Side-chain swaps in a nanobody against the transcription elongation factor GreA/GreB N-terminal domain-containing protein

Target sequence: MTTILTVEGVKKIKEELEYVISSKLLEVEQRLELIRKHGGDIKDATEERDFYKGRIPYLENMLATAKIVGRE

Starting nanobody, numbered sequentially rather than by an antibody scheme: QVQLVESGGGLVQTGDSLRLSCAASGRTSNIYVLGWFRQAPGKERELVAAISKSSGSAYYADFAKGRFTISRDNAKNMLYLRMSSLKPEDTAVYYCAALDQTYIGGDPQYKLYWGQGTQVTVSS

In silico complex, binder last:
Amino acid sequence: MTTILTVEGVKKIKEELEYVISSKLLEVEQRLELIRKHGGDIKDATEERDFYKGRIPYLENMLATAKIVGRE
Amino acid sequence: QVQLVESGGGLVQTGDSLRLSCAASGRTSNIYVLGWFRQAPGKERELVAAISKSSGSAYYADFAKGRFTISRDNAKNMLYLRMSSLKPEDTAVYYCAALDQTYIGGDPQYKLYWGQGTQVTVSS
């Protein structure tokens, strides 16, 4: 299935992918390590990590199947 | 399977600049994101900045915007953090972090690696 995107649309998907991966996933993995070491309820952090893990392949697939409509 | 070694920390004065370096070795081909965290005495470790290995897009915590610059050199497997206009509240141990991504059966798997940390102390 081909996703039709503008140059701006591709940029927004890349920005969300980088933001989700670069900041949120890194931060939640650090929080999981802290909870494992010191104890506490791991459920909320695990659910958050799983959400980002699911969203990453979704966004990557949109970029991989994108057809970019050009602009001058 | 990834090893990270920080360097460049030290004692500096308020207003100084400092550049931290992190050398990555081992199986670095699957590194997806690189980042810097810091931990001040009595505080929890916090994200400073992160950078995508492939695109070079960067994210900064609010306290770092305008003062810190994260960068990487993929050919040398190096990560950098240039810190300017340093303040006493920037005093912390700074940690390099790498997030490895591999796919197993179409599912992404993540492994987080840490360096040993480098001390930055900013005096008034």
């Amino acid at each position: 299935m081909t996703t039709i995107l503008t140059v701006e649309g591709v940029k927004k998907i890349k920005e969300e992918l980088e933001y989700v991966i670069s900041s949120k996933l890194l931060e939640v993995e650090q929080r999981l390590e802290l909870i494992r070491k010191h104890g506490g309820d791991i459920k909320d952090a695990t659910e958050e990590r799983d959400f980002y893990k699911g969203r990453i392949p979704y966004l990557e697939n949109m970029l991989a199947t994108a057809k970019i409509v050009g602009r001058e | 399977q990834v090893q990270l070694v920080e360097s460049g920390g030290g004692l500096v004065q308020t207003g100084d600049s400092l550049r931290l370096s992190c050398a990555a070795s081992g199986r670095t081909s699957n590194i997806y994101v690189l980042g810097w965290f810091r931990q001040a005495p009595g505080k929890e470790r916090e994200l400073v900045a992160a950078i995508s290995k492939s695109s070079g897009s960067a994210y900064y915590a609010d306290f770092a915007k305008g003062r810190f610059t994260i960068s990487r050199d993929n050919a040398k497997n190096m990560l950098y953090l240039r810190m300017s206009s340093l303040k006493p509240e920037d005093t912390a141990v700074y940690y390099c972090a790498a997030l490895d991504q591999t796919y197993i059966g179409g599912d992404p798997q993540y492994k987080l690696y840490w360096g040993q940390g480098t001390q930055v102390t900013v005096s008034s």

All structures and binding outcomes here were computed, and none was measured.

Under A50N, in the binder's CDR2, predicted affinity moved downward. Neither the starting design nor this variant could be placed reliably on the target, so no contacts explained the cost of the larger, polar side chain. The starting design remained the running best.

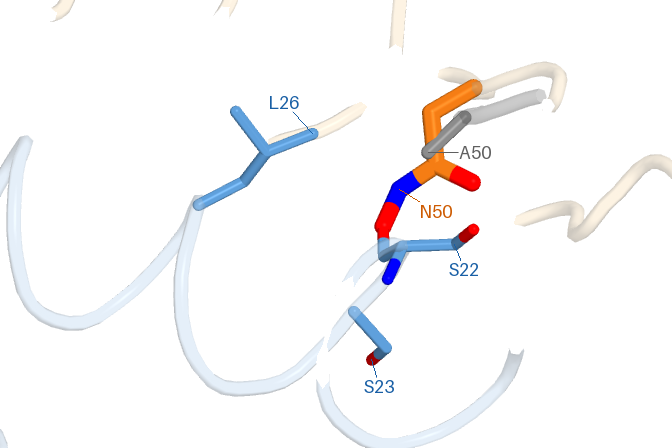
A50N beside target Ser22, Ser23 and Leu26, with the old side chain gray, the new one orange and target residues blue. The close-ups each come from a single predicted structure, whose polar contacts are dashed; the text goes by what most predictions agree on, which may be fewer bonds.

The Y32N/Y103I variant was predicted to associate with the target less readily than the running best. It gave up aromatic rings in CDR1 and CDR3, but its placement stayed uncertain and neither swap could be singled out. Both were dropped.

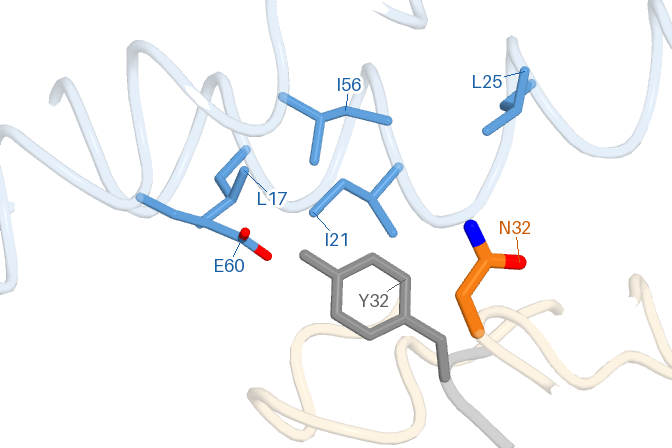
Y32N with target residues including Ile21, Leu25 and Ile56.

For S55Y/L99Y, modelled affinity seemed lower than that of the running best. Bulky rings in CDR2 and CDR3 did not give the binder a well-defined position, leaving no contacts to interpret, and the pair was discarded.

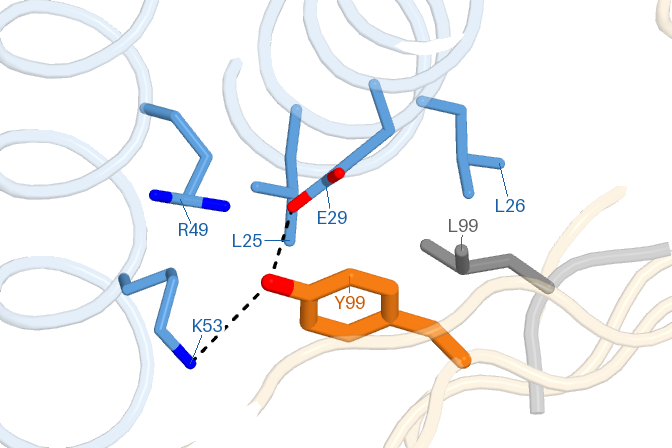
L99Y with target residues including Leu25, Leu26 and Glu29.

The S57D/L99T mutant was expected to bind less avidly than the running best. It added a negative charge to CDR2 and made a CDR3 side chain smaller and more polar. With the binding mode still unresolved, the cause was unclear, and neither swap was kept.

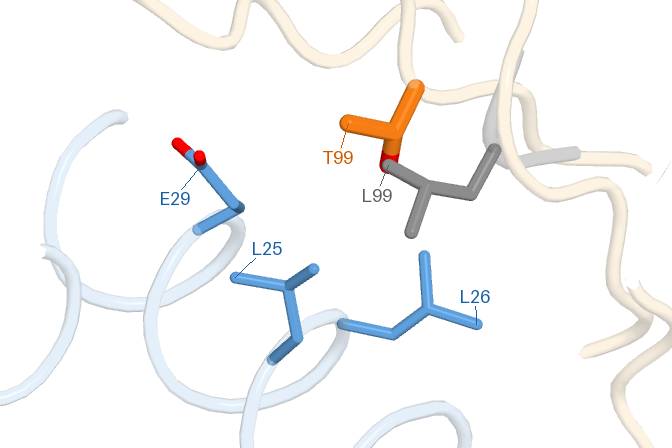
L99T with target Leu25, Leu26 and Glu29.

Under Y110G/L112S, computed affinity fell. The swaps stripped hydrophobic surface from CDR3, though the model again offered no dependable interface to explain the result. The starting design stayed in place.

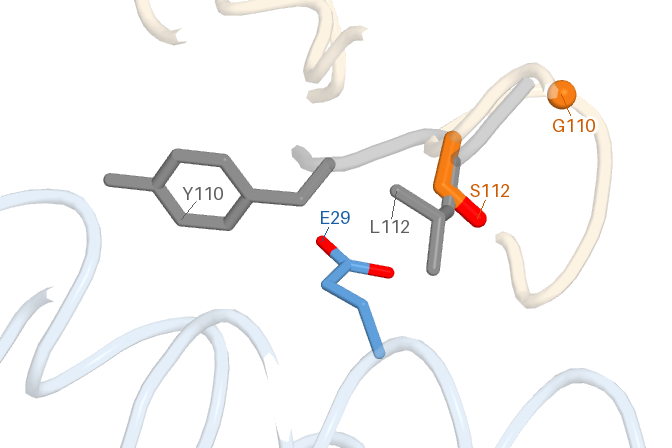
Y110G/L112S near target Glu29, with the old binder laid onto the new pose.

The S52Q/S55T variant was predicted to associate more readily than the running best, and now the binder had a credible position. In CDR2, Gln52 lay against Ile21 on a target helix, while Thr55 made no lasting contact. Glutamine's longer reach may have helped seat the loop, although the swaps were not tested apart. Both were carried forward.

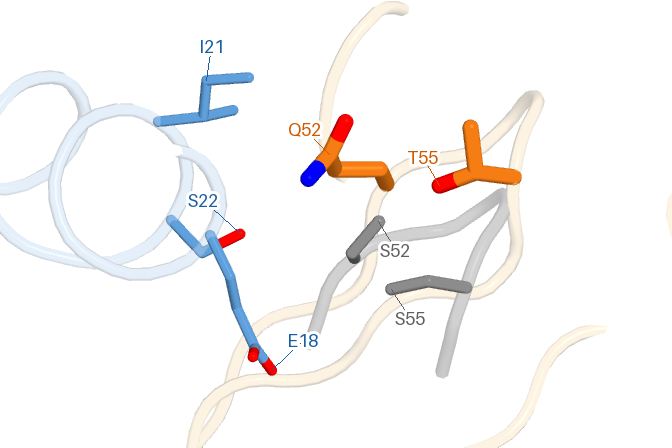
S52Q/S55T with target Glu18, Ile21 and Ser22.

With S57N/Y59N, modelled affinity appeared higher than that of the running best. Binder Ser57 had only grazed target Glu18 and Ser22, whereas Asn57 rested against Glu18, hydrogen-bonded to it and made a backbone hydrogen bond with Ser22. Binder Asn59 lost the tyrosine's backbone hydrogen bond with Glu18 but still touched target Tyr19, Ser22 and Ser23. Compact amides plausibly suited this polar stretch of helix, and the pair joined the running best.

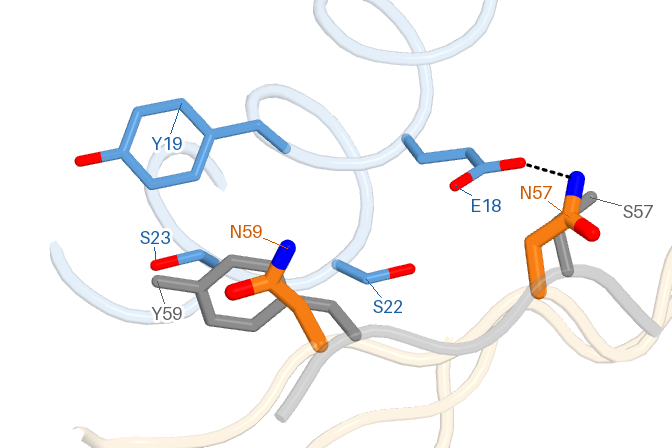
S57N/Y59N with target Glu18, Tyr19, Ser22 and Ser23.

The G35T/L99I mutant was expected to bind far less avidly than the running best. Binder Gly35, in CDR1, had skimmed target Leu26, and binder Leu99 had pressed against target Leu25 and Glu29. After the swaps, the binder could no longer be placed with confidence. Either side chain, branching close to the backbone, might have crowded the helix, and both were rejected.

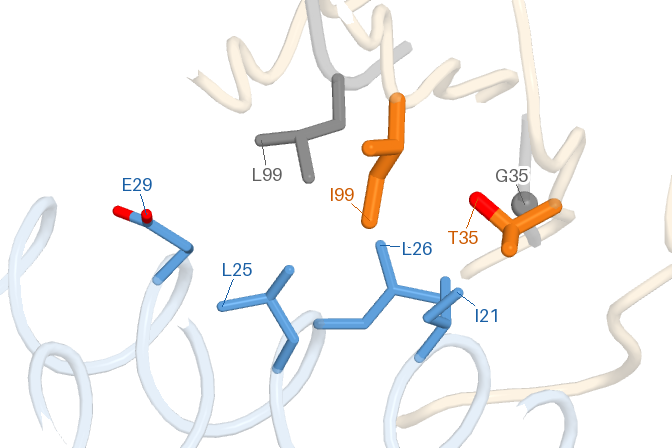
G35T/L99I with target Ile21, Leu25, Leu26 and Glu29.

Under D107L, predicted affinity dropped sharply. Asp107 in CDR3 had formed a salt bridge with target Lys53. The leucine found no stable partner, and binder Pro108 also lost its backbone hydrogen bond with that lysine. New contacts, from binder Val33 to target Leu26 and binder Asn59 to target Ser23, did not compensate. A greasy side chain seemed a poor neighbor for the positive charge, so the aspartate stayed.

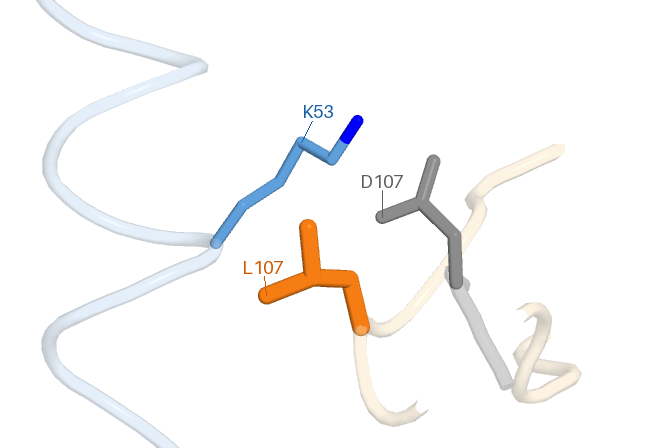
D107L with target Lys53.

The A50G variant was predicted to associate much more readily than the running best. Binder Ala50 had leaned on target Ser22, whereas Gly50 formed a hydrogen bond with it, backbone to backbone. Binder Val33 and framework Leu47 also gained contact with target Leu26. Removing the methyl group probably let the helix settle closer, which would also fit the earlier result with asparagine. This became the running best.

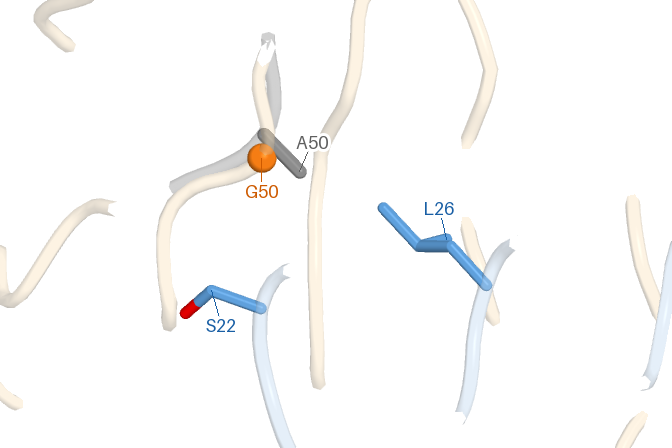
A50G with target Ser22 and Leu26.

For G50D/N57V, modelled affinity seemed far lower than that of the running best. The binder shifted to a different pose, losing the backbone hydrogen bonds from both positions to target Ser22. Binder Asp50 instead touched target Leu34 and hydrogen-bonded to His38, which binder Val57 only brushed. An aspartate probably could not fit where glycine had, though the valine may have contributed. The pair was discarded.

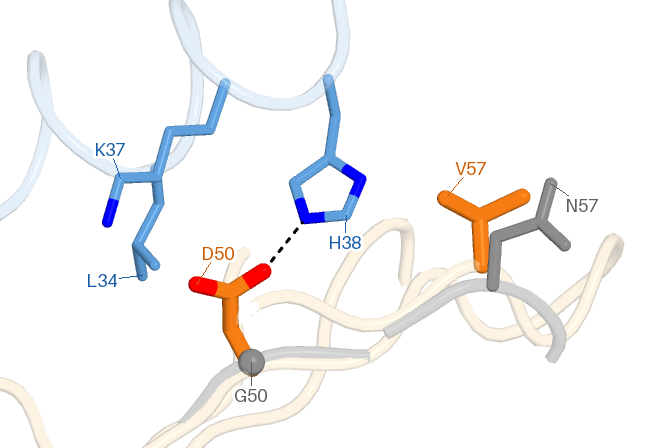
G50D/N57V near target Leu34, Lys37 and His38, with the old binder laid onto the new pose.

The K53R/N57S mutant was expected to bind about as avidly as the running best. The binder's own position 53, in CDR2, had no persistent target contact as either lysine or arginine. Binder Ser57 kept the asparagine's contact with target Glu18 and the backbone hydrogen bond with Ser22, suggesting that the amide was dispensable by this stage. Neither swap was adopted.

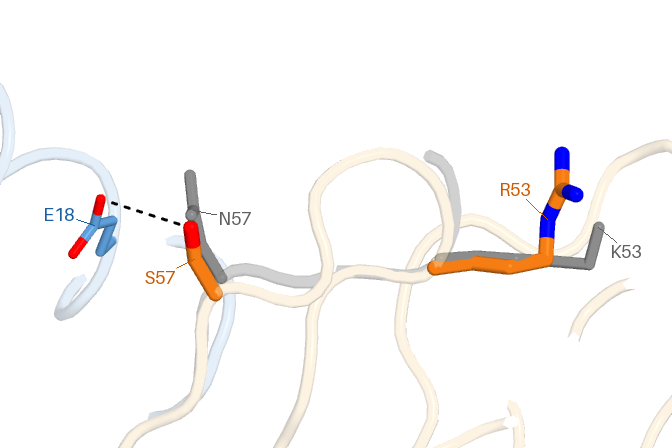
K53R/N57S with target Glu18.

Under Y110F, computed affinity hardly moved. In CDR3, phenylalanine lay against target Leu25, Glu29 and Lys53 just as tyrosine had. The ring apparently supplied the useful surface, covering the leucine and the carbon stems of the charged residues, while the hydroxyl added little. Tyr110 was retained.

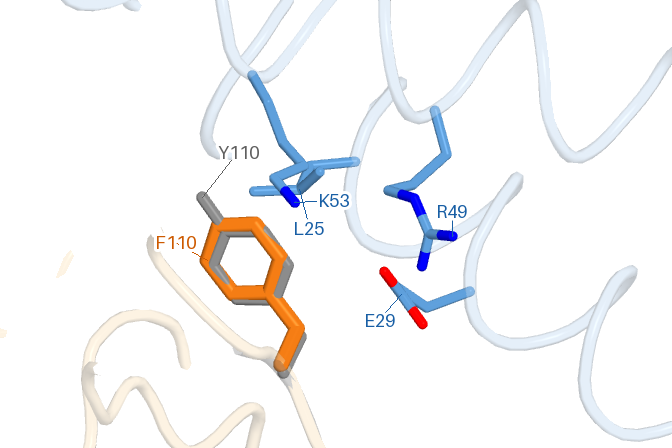
Y110F with target Leu25, Glu29, Arg49 and Lys53.

The Y32I/P108E variant was predicted to associate less readily than the running best. Binder Tyr32 had covered target Ile21 and Leu25, but isoleucine scarcely reached Leu25. Binder Glu108 preserved the proline's contact and backbone hydrogen bond with target Lys53, while binder Asn57 lost its backbone bond with target Ser22. Poorer cover of the hydrophobic patch was a likely cause, though losing proline's rigidity could also have mattered. Both swaps were dropped.

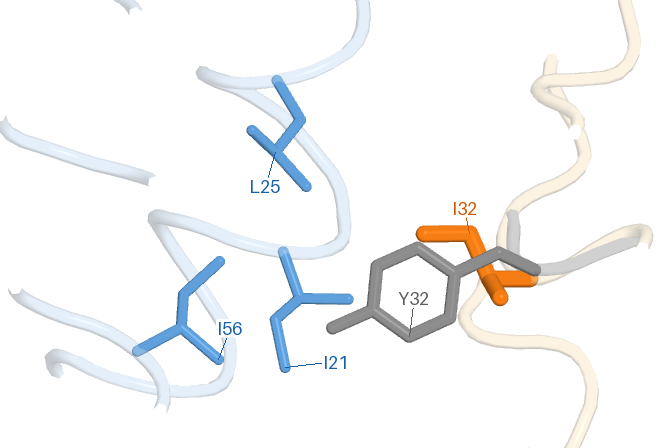
Y32I with target Ile21, Leu25 and Ile56.

With A58L, modelled affinity appeared much the same as that of the running best. Like alanine, leucine at this CDR2 position made only glancing contact with target Glu18 and Ser22. The extra bulk seemed to find nothing to fill, and it was not kept.

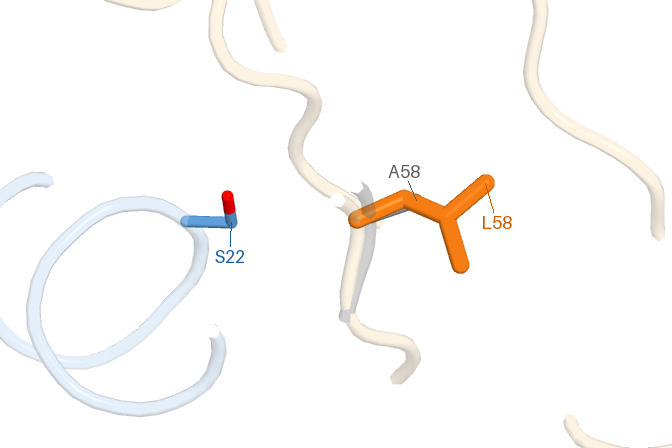
A58L with target Ser22.

The N57R/D107E mutant was expected to bind roughly as well as the running best. Binder Arg57 kept the contact with target Glu18 and the backbone hydrogen bond with Ser22, but brought its charge near the similarly positive target Lys14. Binder Glu107 lost the salt bridge and only grazed target Lys53. The contacts did not explain why this cost so little. Given the leucine result, a nearby negative charge may have mattered more than the exact bridge. The running best was unchanged.

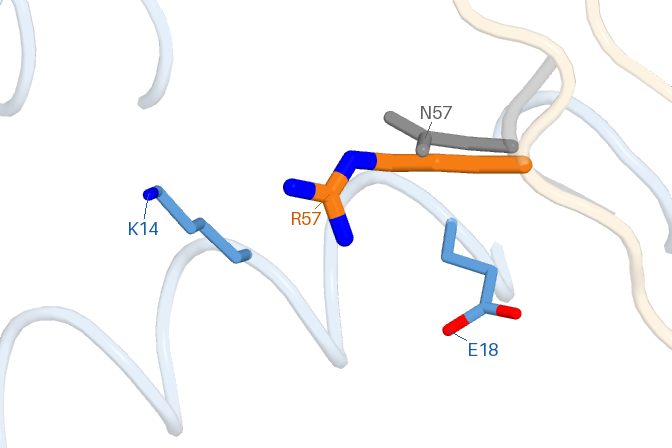
N57R with target Lys14 and Glu18.

Under A58Q, predicted affinity stayed about level. Binder Gln58 made a backbone hydrogen bond with target Glu18, where alanine had lightly touched Glu18 and Ser22. Together with the leucine variant, this suggested a tolerant position at the edge of the interface. Ala58 remained.

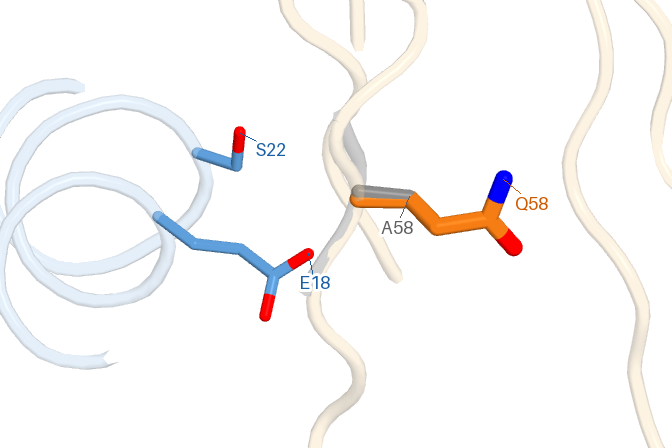
A58Q with target Glu18 and Ser22.

The Y32N/Y110D variant was predicted to associate less readily than the running best. Binder Asn32 no longer reached target Ile21 or Leu25. Binder Asp110 gave up the ring's contact with Leu25 and placed a negative charge near target Glu29. It formed a salt bridge with target Lys53, but binder Asp107 and Pro108 lost their bonds to that lysine. The new bridge thus seemed only to replace an old one while hydrophobic cover was lost, and the pair was rejected.

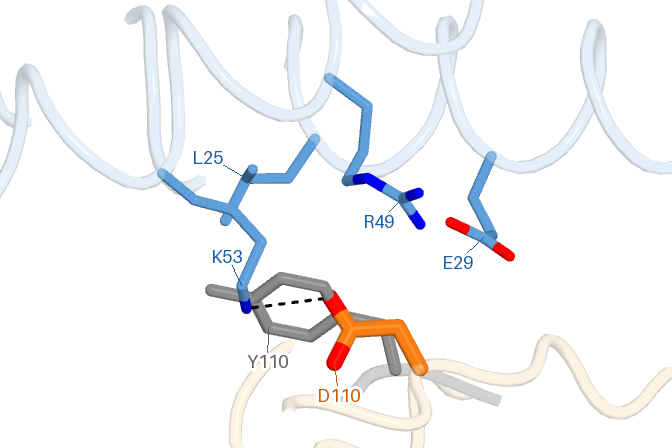
Y110D with target Leu25, Glu29, Arg49 and Lys53.

For L34T/N59T, modelled affinity seemed about equal to that of the running best. Binder position 34, in CDR1, only skimmed target Leu26 with either side chain. Binder Thr59 kept the hydrogen bond to target Ser23 and the contact with Ser22, while trading Tyr19 for Glu18. Another small polar residue apparently served as well as asparagine, and neither swap was carried forward.

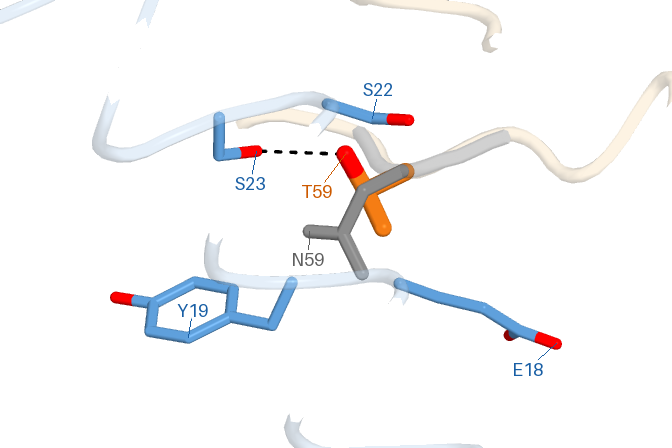
N59T with target Glu18, Tyr19, Ser22 and Ser23.

The best design overall carried A50G/S52Q/S55T/S57N/Y59N, all in CDR2. It had a confidently modelled interface and was predicted to bind far better than the starting nanobody.

Final sequence: QVQLVESGGGLVQTGDSLRLSCAASGRTSNIYVLGWFRQAPGKERELVAGIQKSTGNANYADFAKGRFTISRDNAKNMLYLRMSSLKPEDTAVYYCAALDQTYIGGDPQYKLYWGQGTQVTVSS

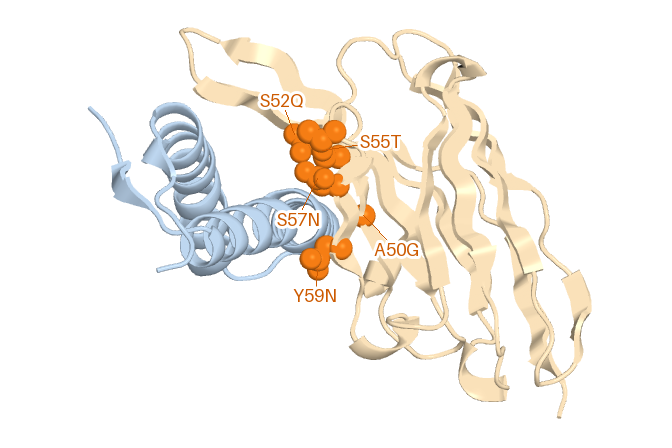
The whole final complex, with the target pale blue, the binder pale orange and the side chains that differ from the start as orange spheres.

The predictions favored a binder whose CDR2 came close to the target helix around Ser22. Glycine at binder position 50 gave the clearest gain from a single swap, and Gly50, Gln52 and Asn57 all made backbone hydrogen bonds with that serine. Gln52 also rested on target Ile21, and a small polar residue at binder position 59 could hydrogen-bond to target Ser23. Binder position 57 accepted asparagine, serine or arginine in the combinations tried, and position 58 was similarly forgiving.

The models also favored hydrophobic cover for target Ile21, Leu25 and Leu26, supplied by binder Tyr32, Val33, Leu99, an aromatic ring at 110, and framework Phe37 and Leu47. Further along, binder Leu112 and Trp114 met target Gln30, with Trp114 hydrogen-bonding to Glu33. Target Lys53 was best served by an acidic residue at binder position 107, beside the backbone hydrogen bond from Pro108.

The clearest things to avoid were a side chain at binder position 50 and a leucine in place of the acid at 107. The predictions also went against every variant that replaced Tyr32 or Leu99, removed the ring at 110 or filled in Gly35, although those swaps were only ever tried in pairs.